# Reshaping a nanobody against a 2'-5' RNA ligase

The target was a 2'-5' RNA ligase from an unclassified Chryseobacterium.

Target sequence: MREFTEKDLYELAEKIEEFKAKNSQAIKQPHITIGYQGDIESTNYANQIANRLTESGNNIESIILFSSGNAEDHYSISSAPDNSILVEIFSEK

Starting nanobody, numbered sequentially: QVQLVESGGGLVQAGGSLRLSCAASGSISRINSMGWYRQAPGKQRELVAVITSSGRTFYADSVEGRSTISSDNAKNTVYLQLSSLKPEDTAVYYCNAGAYRRGGRFEILPYWGQGTQVTVSS

Predicted structure:
Amino acid sequence: MREFTEKDLYELAEKIEEFKAKNSQAIKQPHITIGYQGDIESTNYANQIANRLTESGNNIESIILFSSGNAEDHYSISSAPDNSILVEIFSEK
Amino acid sequence: QVQLVESGGGLVQAGGSLRLSCAASGSISRINSMGWYRQAPGKQRELVAVITSSGRTFYADSVEGRSTISSDNAKNTVYLQLSSLKPEDTAVYYCNAGAYRRGGRFEILPYWGQGTQVTVSS
Repeated sequence: MREFTEKDLYELAEKIEEFKAKNSQAIKQPHITIGYQGDIESTNYANQIANRLTESGNNIESIILFSSGNAEDHYSISSAPDNSILVEIFSEK
Repeated sequence: QVQLVESGGGLVQAGGSLRLSCAASGSISRINSMGWYRQAPGKQRELVAVITSSGRTFYADSVEGRSTISSDNAKNTVYLQLSSLKPEDTAVYYCNAGAYRRGGRFEILPYWGQGTQVTVSS
């Protein structure tokens, strides 16, 4: 089971701010959308991330189950269809 | 503890329409989102549509323009209207409630319904 650490939180927060800066015209909504993959491990990891981001003052409005395969990275940051920031959390395998 | 019961599936001819219903019961007041997923034989389960407690909706590209998700909060029921049905829409459709807000915290724990079969004939 992955642990979402203080170091991980600072790295994610930094990446979110970089994404906002680079995409300021596209990101029109002040909230974060969380995507996750639904196996027990990645669901637990997503729960940690959602709560840590909320504690840091972010607004998590939508949490969406995706079904798909693995990636090399633990998560990615992109635009969601509603012009919010999508943090998509991948399964470890 | 959430129970989800799907209904409205069946056999329909291509070009037809169906409305699927998902009634939620139990500890439902904190549900952040509910959604519909489908699984055809030999394929992975895929997202079809999601609606959040604030009314935001998300749709898979595969059903873009042919589906509408909605909710009736008074009945604790989420609907999926499918139209212009194609044989490739044949699948078991599952309702999911997967994220809950308790005070200032989230709990992400998916609950699934039993599934309802949709079969689209040519």

Every structure here was computed rather than measured, and each effect on binding reflects how a prediction model judged the interface.

## 1. T52Y/S54Y

The double replacement T52Y/S54Y in CDR2 gave a large predicted loss against the starting nanobody, the first template. T52 had rested against target S62, and S54 had hydrogen-bonded to target E61. With both tyrosines, the binder could not be placed reliably. Crowding was a plausible cause, but neither ring could be blamed alone.

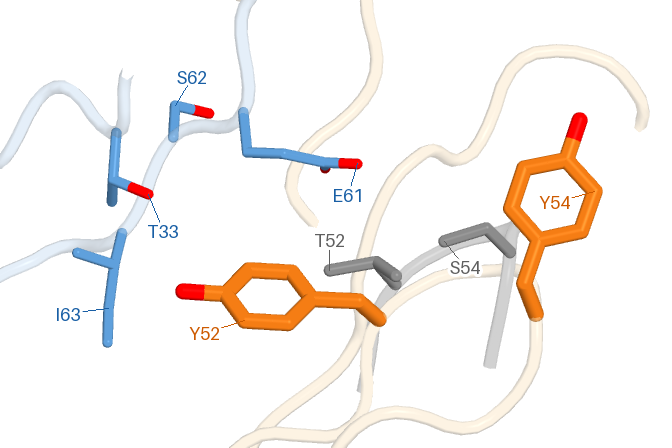
T52Y/S54Y beside target T33, E61, S62 and I63, with old side chains gray, new ones orange and target residues blue. Only one of the repeated predictions is pictured each time, with dashes for its possible hydrogen bonds; the text goes by what most predictions agree on, which may be fewer bonds.

## 2. S33W/S54R

S33W/S54R also brought a large predicted loss. S33, in CDR1, had hydrogen-bonded to the backbone of target I63, while S54 had engaged target E61. The new binding position was uncertain, suggesting that at least one larger side chain did not fit.

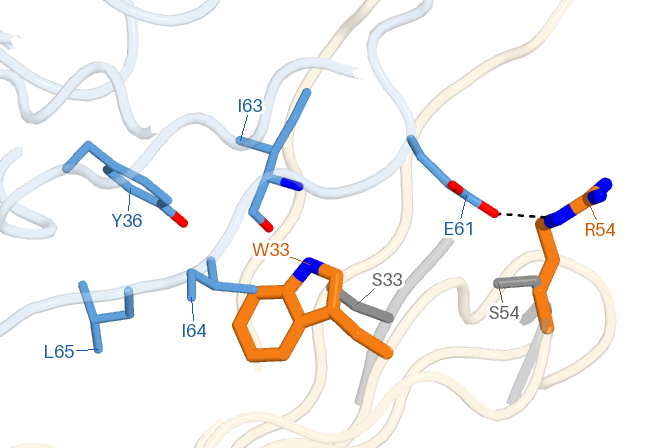
S33W/S54R with target Y36, E61, I63, I64 and L65.

## 3. T52S

T52S produced a predicted gain and became the template. Threonine had touched target S62, whereas serine lay against target E61 and hydrogen-bonded to it. Removing a methyl group may have let the hydroxyl settle more comfortably. Elsewhere, the backbone of binder F106 gained a hydrogen bond to target N47, while binder S33 lost its bond to target I63.

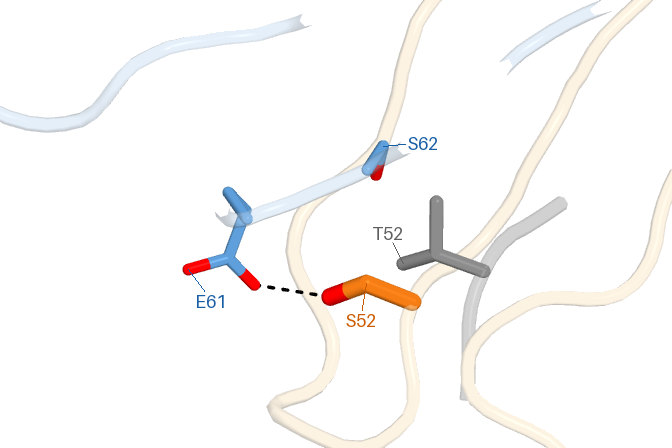
T52S with target E61 and S62.

## 4. F58I/A99G

A further predicted gain came from F58I/A99G, and both replacements joined the template. In CDR2, F58 had covered target T33, I64, A80 and P81; isoleucine instead met target P81 and D82. In CDR3, glycine gave up most of alanine's contact with target I63.

Meanwhile, binder S33 recovered its hydrogen bond, and binder N32 gained one to the backbone of target I60. Smaller residues may have let CDR1 seat more closely, though their contributions could not be separated.

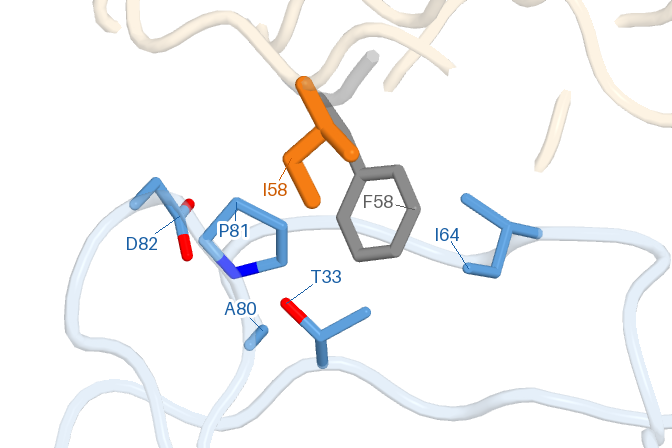
F58I with target T33, I64, A80, P81 and D82.

## 5. I58K

I58K led to a predicted loss. Isoleucine's packing against target P81 and D82 disappeared, and lysine found no lasting partner despite the nearby aspartate. This patch appeared to favor nonpolar packing over a flexible, charged side chain.

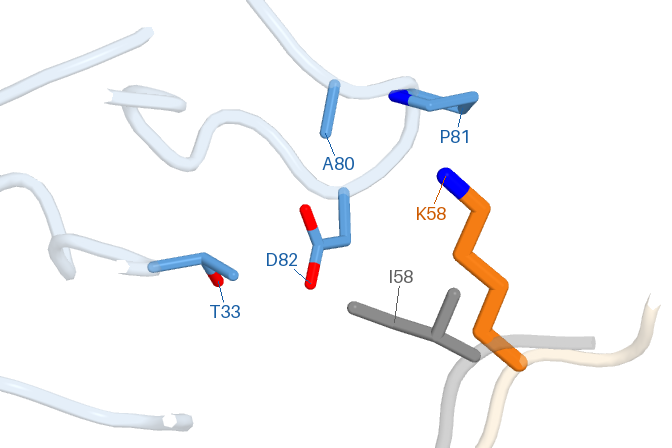
I58K with target T33, A80, P81 and D82.

## 6. S33M

With S33M, the predicted loss was large. Methionine touched target S62 and I63 but lost serine's hydrogen bond to the I63 backbone. Binder N32 and R56 also lost bonds to the target backbone, suggesting that the longer side chain disturbed its surroundings.

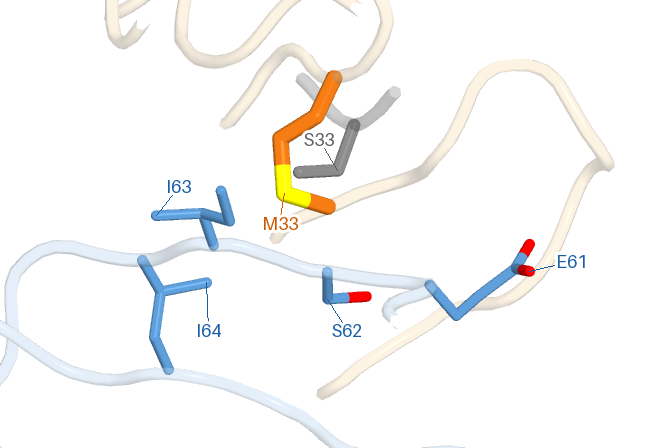
S33M with target E61 through I64.

## 7. S33Y

S33Y likewise caused a large predicted loss. Tyrosine kept a hydrogen bond to the backbone of target I63, but binder N32 lost its bonds to target I60 and E61. Keeping that one bond was apparently insufficient when the side chain was bulky.

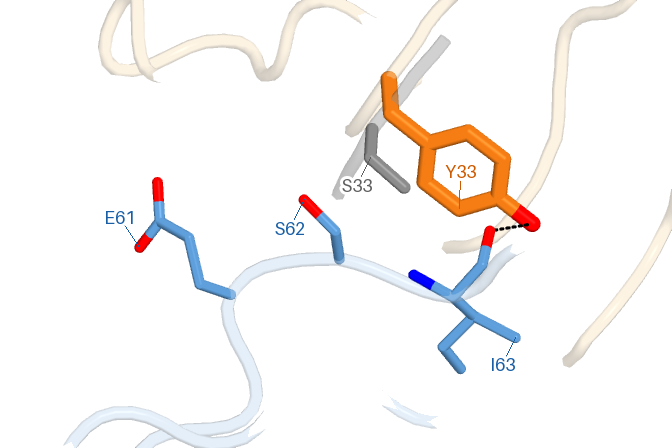
S33Y with target E61, S62 and I63.

## 8. F106Y

F106Y left predicted binding essentially unchanged, so the template kept phenylalanine. Both rings reached from CDR3 to target A50, T54, I60 and I63. Tyrosine added a hydrogen bond to the target I60 backbone, which perhaps only repaid the cost of taking its hydroxyl out of water.

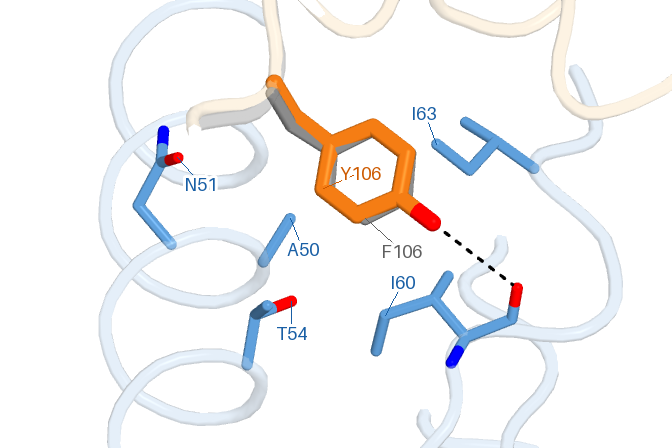
F106Y with target A50, N51, T54, I60 and I63.

## 9. I108Q

A large predicted loss followed I108Q in CDR3. Isoleucine had nestled among target Y36, A46, N47 and I63, with its backbone hydrogen-bonded to N47. The binder shifted, leaving glutamine only grazing target T43. A polar amide was probably a poor match for this largely hydrophobic site.

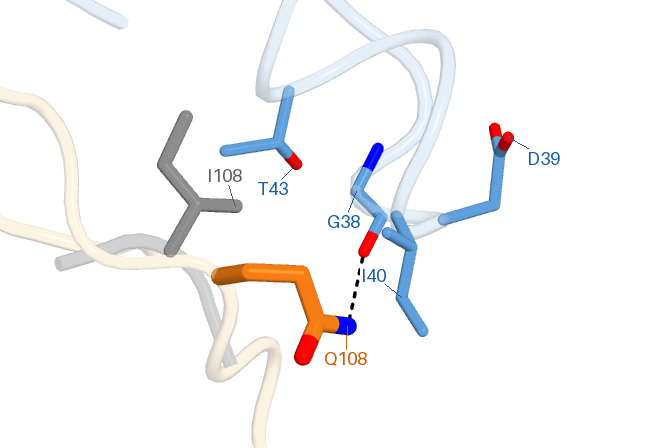
I108Q with target G38, D39, I40 and T43, the old binder overlaid on the new pose.

## 10. G98A

G98A in CDR3 resulted in a predicted loss. Alanine pressed against target I63, which glycine had scarcely reached, but binder N32 lost its bond to target E61 and binder R105 its packing against target N51. The added methyl may have displaced more useful contacts.

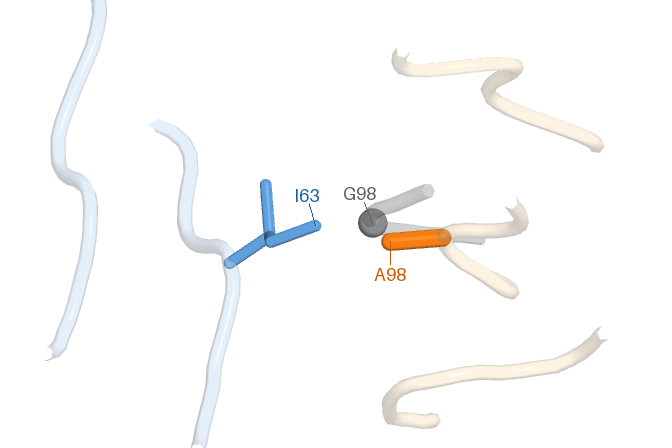
G98A with target I63.

## 11. S52T

The reversal S52T gave a large predicted loss. Threonine kept serine's contacts with target E61 and also touched target S62, yet binder N32 and R56 lost bonds to the backbones of target I60 and D82, respectively. Because the E61 bond survived, serine's advantage seemed to lie in its smaller size.

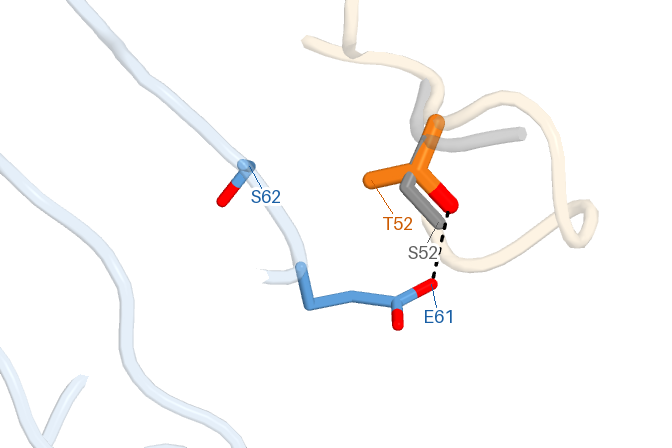
S52T with target E61 and S62.

## 12. G104D

Neither a predicted gain nor a loss came from G104D, and it was not kept. Glycine had brushed target T54, and aspartate only skimmed target N51, T54 and E55. This CDR3 position seemed too peripheral for the charge to matter.

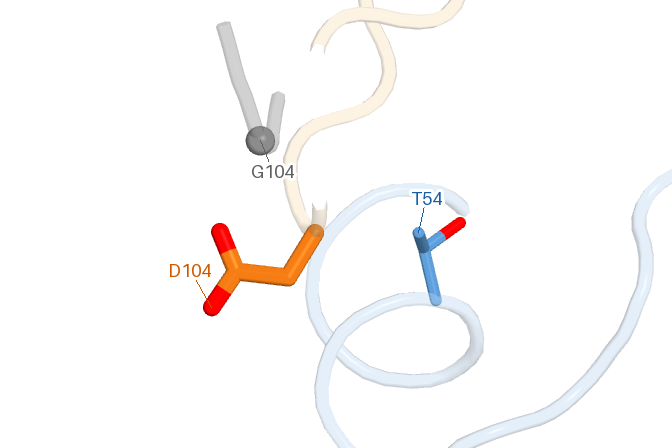
G104D with target T54.

## 13. R56S/R105Y

R56S/R105Y made little predicted difference, and the template retained both arginines. Their salt bridges, R56 to target E61 and R105 to target E55, disappeared. S56 still touched target E61 and hydrogen-bonded to target D82, while Y105 hardly reached target N51. Salt bridges near water often contribute little, although these replacements could also have offset each other.

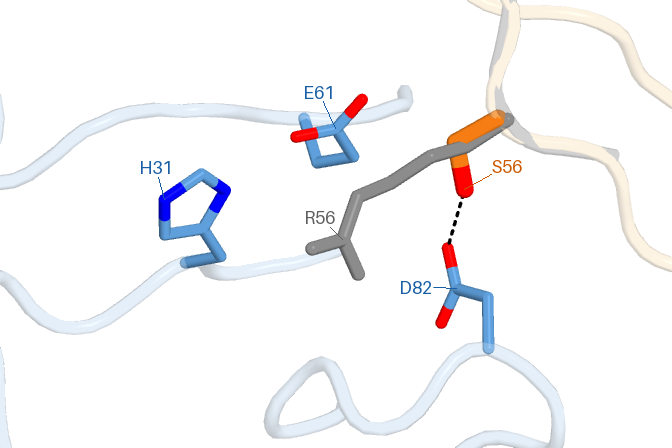
R56S with target H31, E61 and D82.

## 14. I108L

I108L delivered a predicted gain and entered the template. Leucine kept the same partners, target Y36, A46, N47 and I63, so its own contacts did not explain the change. Its different branching may have adjusted how the binder sat: framework residues Q44 and R45 now reached target S67, and binder N32 met target I63.

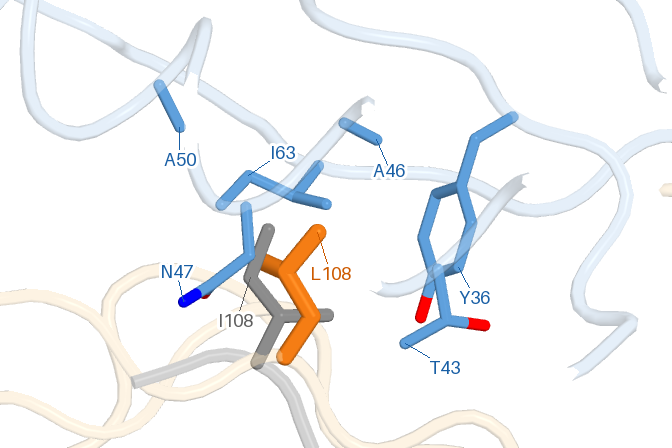
I108L with target Y36, T43, A46, N47, A50 and I63.

## 15. S33Y

On the updated template, S33Y again produced a large predicted loss. Tyrosine hydrogen-bonded to target Y36 instead of the target I63 backbone. Binder N32, V50 and S52 all lost packing along target E61 to I64, consistent with the ring holding the surfaces apart.

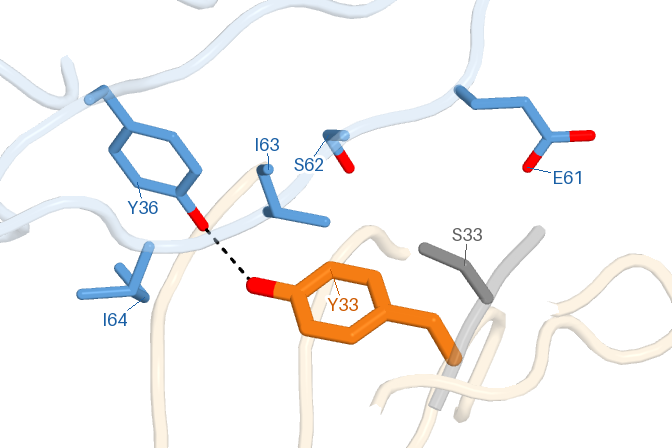
S33Y with target Y36 and E61 through I64.

## 16. G99Y

The G99Y design suffered a large predicted loss. Glycine had lain just within reach of target I63, whereas tyrosine made no persistent contact. Binder N32 and S33 lost their hold on target I63, suggesting too little room for a ring.

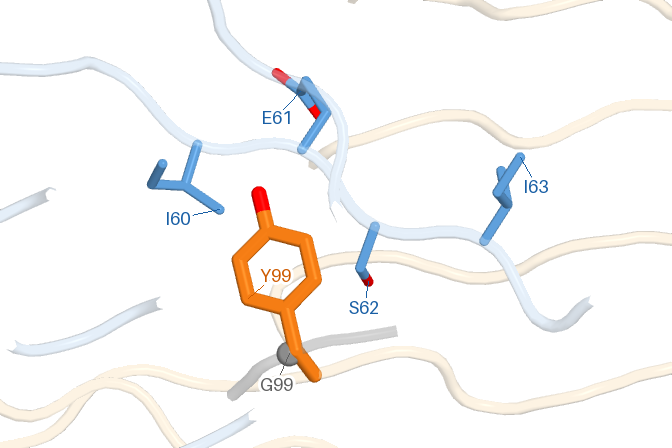
G99Y with target I60 through I63.

## 17. F106L/L109P

F106L/L109P came out as a large predicted loss. L106 kept the backbone hydrogen bond to target N51 and packing against target I60, but lost the ring's contacts with target A50, T54 and I63. Binder position 109 only grazed target Y36 before and after. Reduced packing, proline's constraint on CDR3, or both could have been responsible.

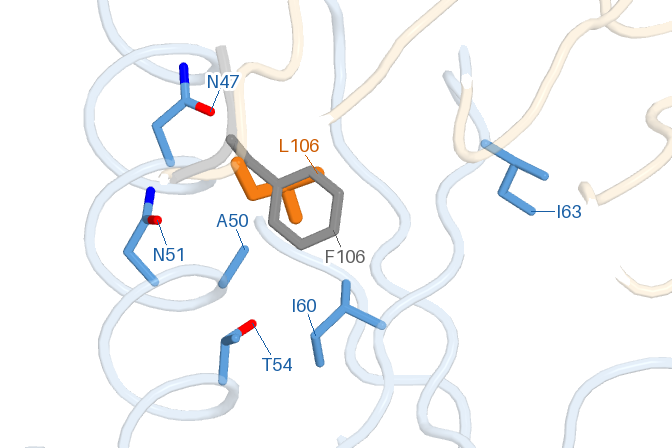
F106L with target N47, A50, N51, T54, I60 and I63.

## What the predictions favored

The best design carried T52S/F58I/A99G/I108L, with a large predicted gain over the start and a confidently modelled interface.

Final sequence: QVQLVESGGGLVQAGGSLRLSCAASGSISRINSMGWYRQAPGKQRELVAVISSSGRTIYADSVEGRSTISSDNAKNTVYLQLSSLKPEDTAVYYCNAGGYRRGGRFELLPYWGQGTQVTVSS

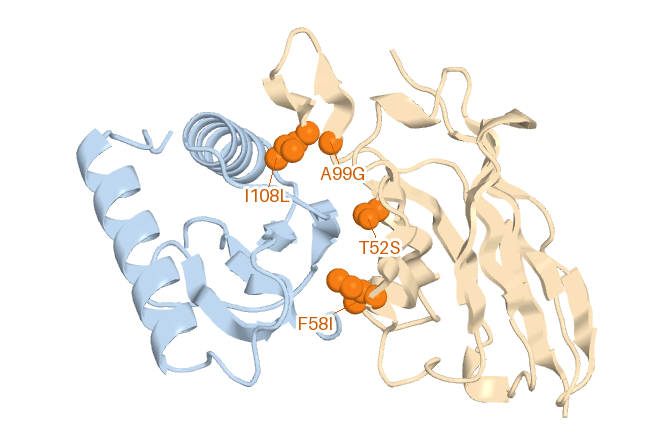
The final complex, with the target pale blue, the binder pale orange and side chains that differ from the start as orange spheres.

The predictions favored two hydrophobic CDR3 anchors between the target's helix and its I63 strand: an aromatic ring at 106 and an aliphatic side chain, preferably leucine, at 108. Binder I58 covered target P81 and D82, while the unvaried framework residues Y37 and W112 rested against target L65.

Along target E61 to I63, small binder residues were preferred: hydrogen-bonding serines at 33 and 52, and glycines at 98 and probably 99. Binder S54 also bonded to target E61, though it was never replaced alone. Binder positions 56, 104 and 105 appeared more tolerant.

The changes to avoid, by these predictions, were added bulk at binder positions 33, 52, 98 and 99, lysine at 58 and a polar side chain at 108.